Target, the beta-lactamase-inhibitor-like PepSY-like domain-containing protein of Flavihumibacter petaseus (possibly a single domain): MQACSQDTEIDLKESDVPPDVVAAFKGKHPTARNVEWEAEKKGGQFYFEADFEEDSLELEVKLAPDGSFLK

Starting antibody Fv, heavy (HC) and light (LC) variable domains: VH: QVQLVESGGGLVKPGGSLRLSCAASGFTLSNQSQNWVRQAPGKGLEWVGRIFYVPYGLTTDHAAPVKGRFAISRDDSENTLYLQMNSLKTEDTAVYYCTTGLYDKGFWFDYLFAVWGQGTMVTVSS VL: DIQMTQSPSSLSASVGDRVTITCRAGQSKGILLNWYQQKPGKAPKLLIYAWDDLYSGVPSRFSGSGSGTDFTLTISSLQREDFATYYCQQFGDDYSFGGGTKVEIK

Co-folded model of the target and the binder:
């Protein structure tokens, strides 16, 4: 019994991201640069996504609204 | 009991200034972002601006029609949000609301407008 | 800035009717969308956030749908207490509201 859930994403300024999320990200990735944020909903789950560069690699991580990292 | 109460509205002439206050009780403003929203008589809602934390301090942002004329500040010791309005125009006539985010489904959502005051009326007229 | 177009601007309906209200962003870029209810003389109340999440305490007859730039608020069975004006609001490049839809109960 699943409701039809729309996958959606939008780009955010860092200032639109909860401070706890930004702090958690910077704590784990202190050398990240060119950080780009998004708000996403996929499979009914809402999260923030950071796309960034670290050690010449392009990486992404997902964080819950409270700053918890998601798999 | 969570509450926001706006005050400081009144009649002012074009070109004048006015400072609105928004006093919070039952919760602490410093943990959240806040927004000002206005509504002209008989019209819809219009976002005015916000104040929020970033890692290096408080930051504000404003809608284009008020940028440079309005300034948002917060006194955390008094748990009170302010809106300084300068160079007022007749089109600034409105009820002004303060609003803040919420905790829902286990998370803080700073971008939602869940708690609202009852508003304070500002009339800009000759 | 992005214009948010709501339609209709007003409607009349009977208790028990299904009511739909639409909101369209003026650009092709997707937006995060919220819905609010406002009764005369009162501050707005949050109904739906993050496109389709129902705020706690809001009756289940309210629902949100859509994505990208086209969104719908549905009231599955209109009640007397649903007489109000409804606003959509974007979260993204700015926080603008739609023009509102006034729902009148016959």

The site comprised strand residues Thr8 to Ile10, Ala39 to Lys41, Phe46 and Phe48, together with neighboring loops and helical turns, notably Leu12 to Asp20. Numbering is sequential along each chain. Antibody residues are marked HC or LC, and unmarked residues belong to the target. No antibody was made or assayed; all structures and binding effects were computed. Each mutant was built on and compared with the working design, the best up to that point, initially the starting Fv.

LC F91N+Y95K was predicted to destabilize the complex. In CDR-L3, LC Phe91 had rested against Leu12 and Asp16, while LC Tyr95 hydrogen-bonded to Asp16. The mutant could not be placed reliably on the target. Although lysine complements aspartate in charge, it evidently did not compensate for removing both rings.

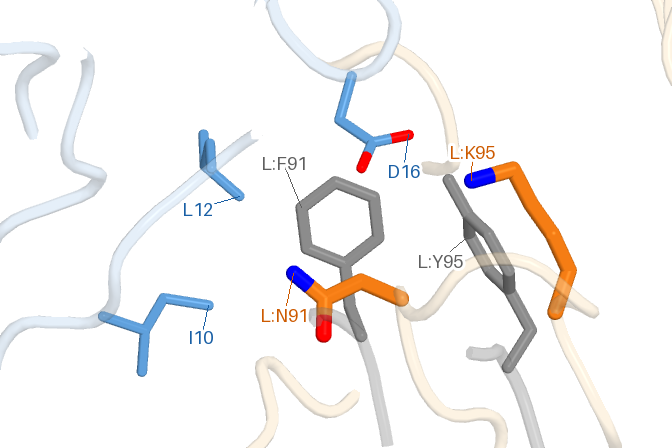
LC F91N+Y95K near Ile10, Leu12 and Asp16, with old side chains gray, new ones orange and target residues blue. Dashes in these pictures mark polar contacts in a single prediction; the text counts only contacts that most of the models share.

HC P55V+D110V with LC L32I+D52W was a poorer predicted binder, with no dependable pose. LC Asp52 in CDR-L2 had formed a salt bridge with Lys41, which tryptophan cannot reproduce, and LC Leu32 had touched Ile10 and Phe46. The HC positions had contributed little contact. Losing the charge was a plausible cause, but it was not isolated.

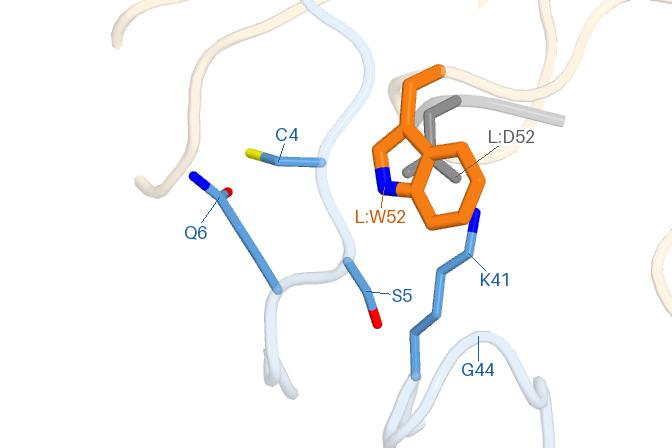
LC D52W beside Cys4, Ser5, Gln6, Lys41 and Gly44.

With HC F107L and LC I31P+D52N+F91L, computed binding went down and the pose became uncertain. Asparagine preserved the approximate shape of LC Asp52 without its attraction to Lys41. The leucines replaced rings that had met Pro65 (HC Phe107) and Leu12 and Asp16 (LC Phe91), while proline constrained CDR-L1 near Ile10. Any of these could have contributed.

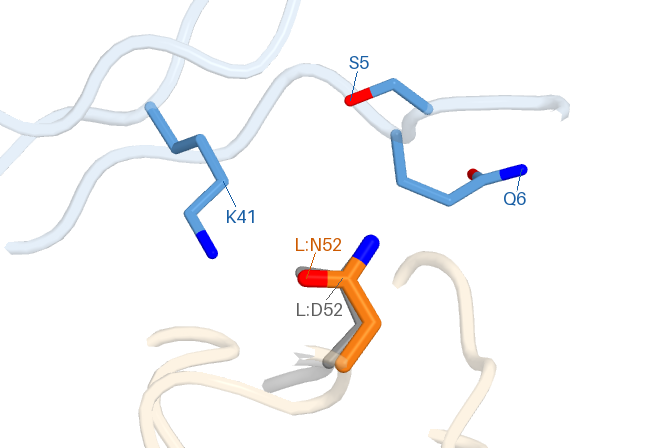
LC D52N near Ser5, Gln6 and Lys41, with the mutant overlaid on the working design's pose.

HC Y53W+F107L left predicted binding essentially unchanged. In CDR-H2, the larger HC Trp53 packed against Pro19, which tyrosine had only grazed. In CDR-H3, HC Leu107 gave up most of the contact with Pro65. The changes may have offset each other, or neither mattered much. The starting Fv remained the working design.

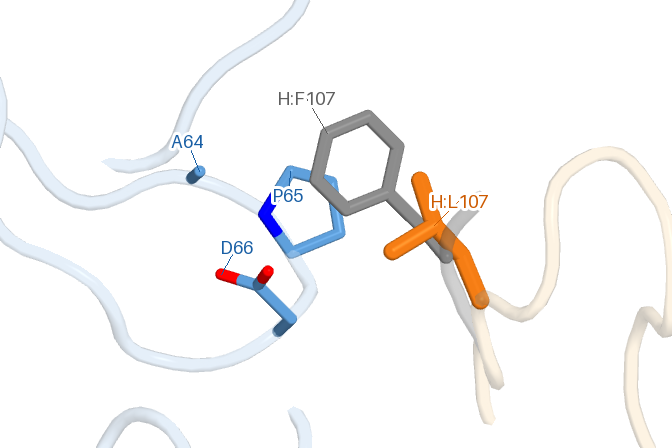
HC F107L beside Ala64, Pro65 and Asp66.

HC F52R with LC F91K was about as good a predicted binder as the working design. Both new cations formed salt bridges with Asp16, and HC Arg52 kept the packing against Ser15 while adding a hydrogen bond to its backbone. However, the pose shifted, LC Lys91 lacked the old contact with Leu12, and LC Leu32 left Phe46. The polar gains may have been balanced by lost packing, and the mutations were not retained.

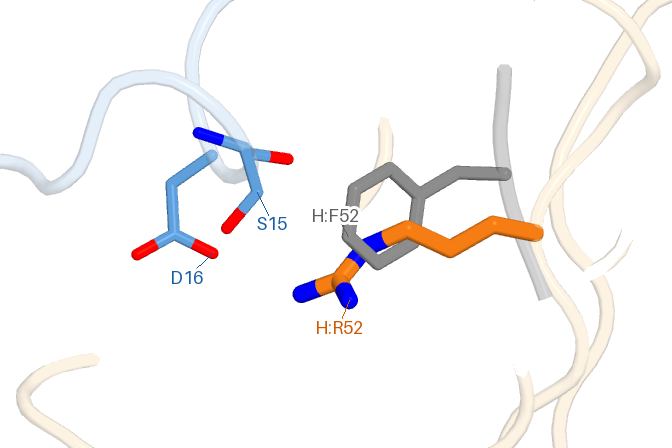
HC F52R beside Ser15 and Asp16.

Computed binding held roughly steady with HC F52Q and LC A50T. HC Gln52 exchanged packing against Ser15 for a hydrogen bond to its backbone. LC Thr50 preserved alanine's backbone hydrogen bond to Lys41 and contact with Phe46, and added a further bond to Lys41. Exposed polar groups already bond with water, which may explain the lack of benefit. Neither mutation was kept.

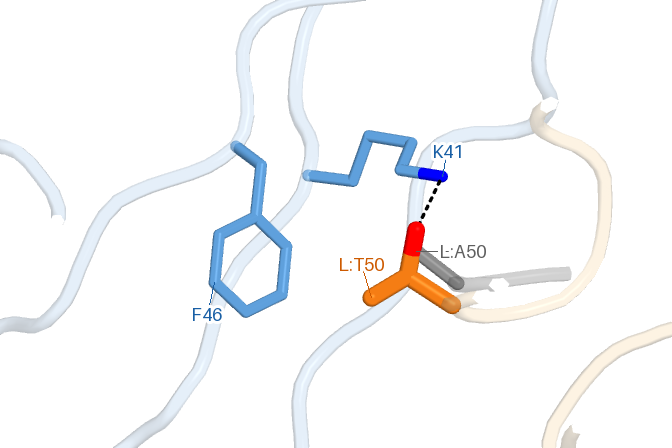
LC A50T beside Lys41 and Phe46.

HC Y111I with LC D52Q was predicted to diminish binding, and no clear binding mode emerged. HC Tyr111 in CDR-H3 had lain at the edge of Phe46 and Phe48, and isoleucine removed its ring. Glutamine removed the LC Asp52 charge facing Lys41. Every replacement of that aspartate had accompanied a decline, suggesting that the salt bridge mattered, although other mutations were always present.

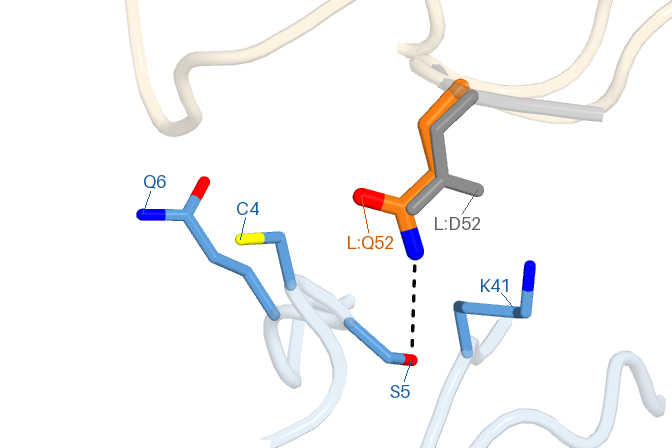
LC D52Q near Cys4, Ser5, Gln6 and Lys41.

LC K29L+Y95F was a poorer predicted binder whose position on the target was unresolved. LC Lys29 had made only marginal contact with Asp11, though its charge suited that neighbor. Phenylalanine kept the ring of LC Tyr95 but lacked the hydroxyl that could bond to Asp16, hinting that an aromatic ring alone was insufficient there.

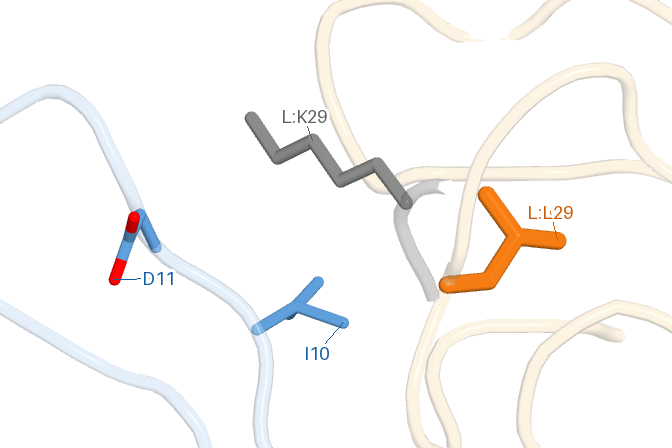
LC K29L near Ile10 and Asp11, with the mutant superimposed on the working design's pose.

HC F52R+Y111F was predicted to stabilize the complex and became the working design. HC Arg52 stayed against Ser15 and added a salt bridge to Asp16. In a shifted pose, HC Phe111 packed on Phe46 and Phe48, which tyrosine had scarcely reached; losing the hydroxyl probably suited this nonpolar patch. HC F52R had been neutral alongside LC F91K, but the differing partners prevented assigning credit to either mutation.

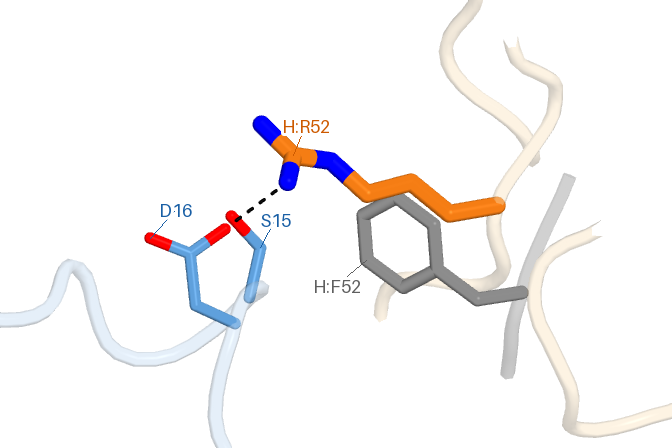
HC F52R with Ser15 and Asp16.

Computed binding went down sharply with LC Y49N+D53P, leaving no credible pose. LC Asp53, like its neighbor, had formed a salt bridge with Lys41. Proline removed that charge and may have distorted CDR-L2. The framework residue LC Tyr49 had no persistent target contact, so any effect there was probably indirect.

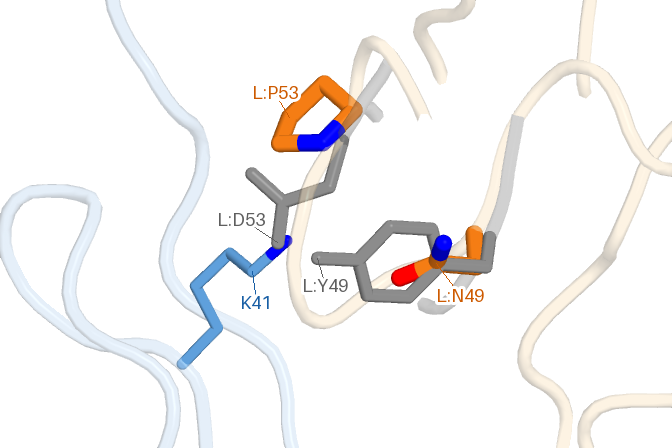
LC D53P+Y49N near Lys41, with the mutant placed on the working design's pose.

HC N31R+R52Y was predicted to boost binding, and both mutations were carried forward. HC Tyr52 gave up the salt bridge to Asp16 but packed against Lys13 and Ser15 and hydrogen-bonded to Lys13, a role suited to a ring bearing a hydroxyl. HC Arg50 now paired with Asp16, and HC Tyr53 bonded to the backbone of Glu14 and Val17. HC Arg31 in CDR-H1 only brushed Pro19 and Asp20, although its charge complemented the latter.

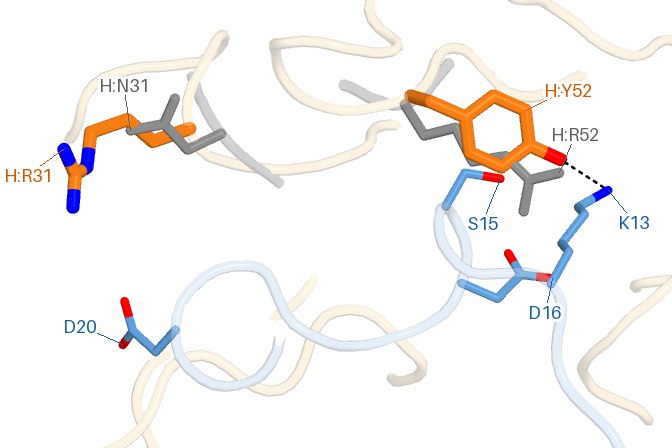
HC R52Y+N31R with Lys13, Ser15, Asp16 and Asp20.

LC A50T+Y95M was predicted to destabilize the complex. LC Thr50 again added a hydrogen bond to Lys41, but LC Met95 made no lasting contact, whereas tyrosine had both packed against and bonded to Asp16. HC Tyr52 also lost Lys13, and HC Tyr53 its bond to Glu14. Because LC A50T had been tolerated earlier, losing LC Tyr95 was the likelier cause, consistent with the lysine and phenylalanine mutants there.

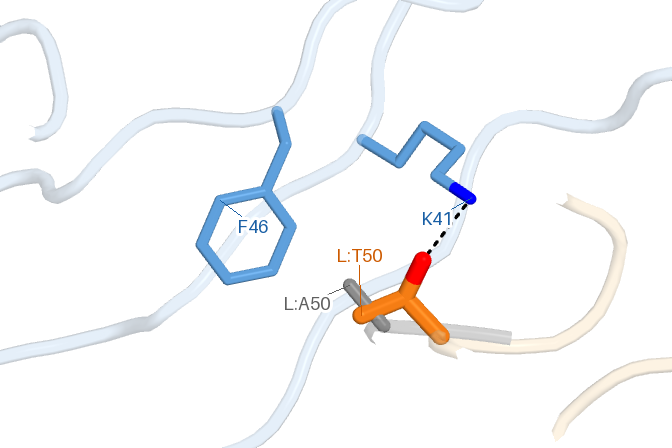
LC A50T with Lys41 and Phe46.

HC R50L with LC G92Y was a much poorer predicted binder and could not be positioned with confidence. Leucine removed the HC Arg50 salt bridge to Asp16. Tyrosine placed a large ring in CDR-L3 where glycine had just touched the same aspartate. Lost charge pairing, crowding or both could account for the decline.

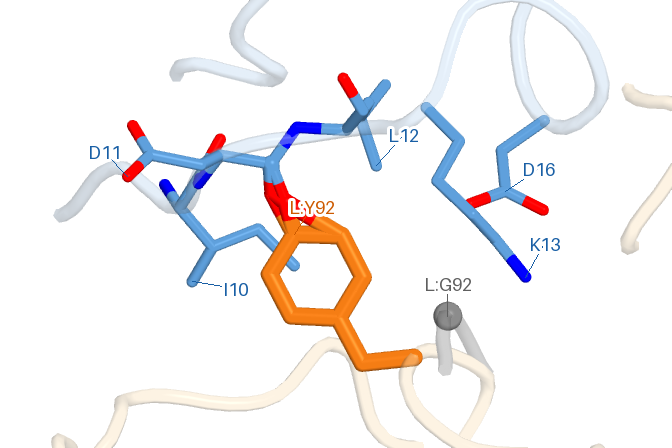
LC G92Y near Ile10, Asp11, Leu12, Lys13 and Asp16.

HC Y53K+Y56N+F111L with LC D53E was predicted to diminish binding. The pose moved, and HC Lys53 bonded to the Ser15 backbone instead of those of Glu14 and Val17, while staying against Pro19. HC Asn56 lost tyrosine's hydrogen bond to Glu14 and packing on Glu14 and Ser15. HC Leu111 met Leu12 and Asp16 rather than Phe46 and Phe48. Since LC Glu53 preserved the Lys41 salt bridge, the lost HC rings seemed the more probable explanation.

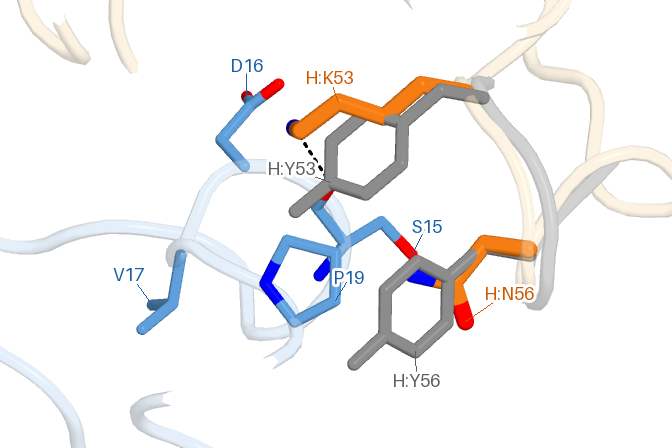
HC Y53K+Y56N near Ser15, Asp16, Val17 and Pro19, with the working design overlaid on the mutant's pose.

Computed binding went up with LC G30P+I31V+L32F+G92N, which became the working design. Whereas LC Leu32 had packed only on Ile10, LC Phe32 spread across Thr8, Ile10, Ala39, Glu40, Lys41 and Phe46. LC Pro30, LC Asn92 and the unchanged LC Phe91 also closed around Ile10, while LC Val31 remained peripheral. Fuller coverage of the strands probably outweighed losses at Lys13, including a salt bridge from HC Asp61, though no mutation was tested alone.

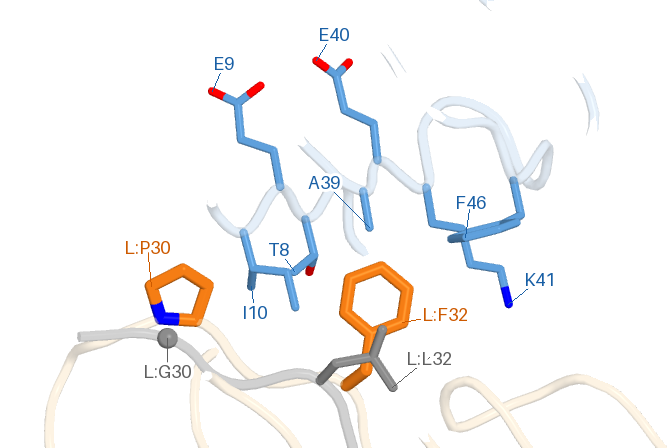
LC L32F+G30P against Thr8, Glu9, Ile10, Ala39, Glu40, Lys41 and Phe46.

HC W108F+F109A with LC F32L+F91I was predicted to destabilize the complex severely. LC Leu32 reached only Ile10 and Phe46, and LC Ile91 lost Ile10 and hardly met Asp16. Neither HC residue had held a consistent target contact, though both may have supported CDR-H3. The shrunken LC footprint suggested that the rings had filled this surface better than aliphatic side chains.

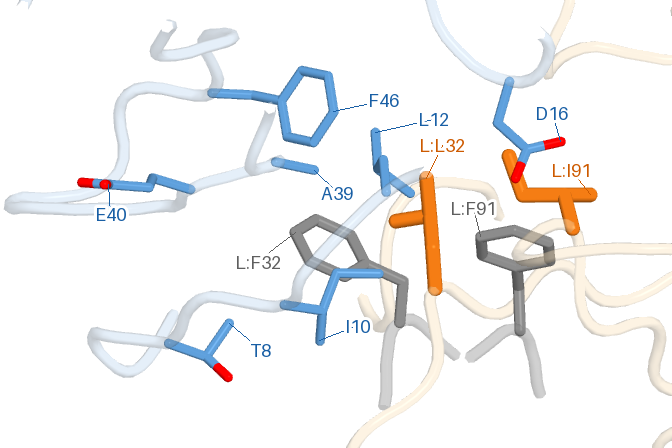
LC F32L+F91I near Thr8, Ile10, Leu12, Asp16, Ala39, Glu40 and Phe46.

The best design overall carried HC N31R+F52Y+Y111F and LC G30P+I31V+L32F+G92N. It was a far better predicted binder than the starting Fv, with an interface modelled at moderate confidence.

Its sequence: VH: QVQLVESGGGLVKPGGSLRLSCAASGFTLSRQSQNWVRQAPGKGLEWVGRIYYVPYGLTTDHAAPVKGRFAISRDDSENTLYLQMNSLKTEDTAVYYCTTGLYDKGFWFDFLFAVWGQGTMVTVSS VL: DIQMTQSPSSLSASVGDRVTITCRAGQSKPVFLNWYQQKPGKAPKLLIYAWDDLYSGVPSRFSGSGSGTDFTLTISSLQREDFATYYCQQFNDDYSFGGGTKVEIK

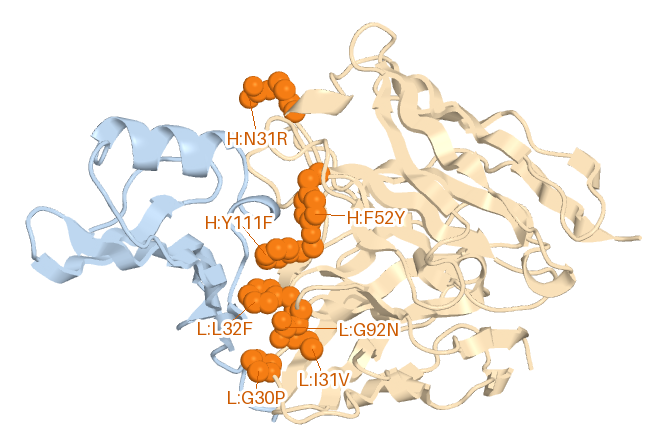
The whole final complex, with the target pale blue, the antibody pale orange and side chains differing from the start shown as orange spheres.

The predictions favored nonpolar rings over the target's strands: LC Phe32 spanning Ile10 and Phe46, HC Phe111 against Leu12, Ala39 and Phe46, and LC Phe91 and LC Pro30 around Ile10. Lys41 was best met by acidic side chains at LC 52 and 53. Along Lys13 to Pro19, tyrosines at HC 52, 53 and 56 supplied both packing and hydrogen bonds, while HC Arg31 paired with Asp20 in the final model. Keeping LC Tyr95 and HC Arg50 was also favored, although their earlier bonds to Asp16 were not evident in that model.

The predictions argued against neutralizing the CDR-L2 aspartates, trading the central rings for smaller side chains, or combining loss of HC Arg50 with a bulky residue at LC 92. Extra polar contacts did not reliably help. Because mutations always came in groups, these preferences for individual positions remained inferences.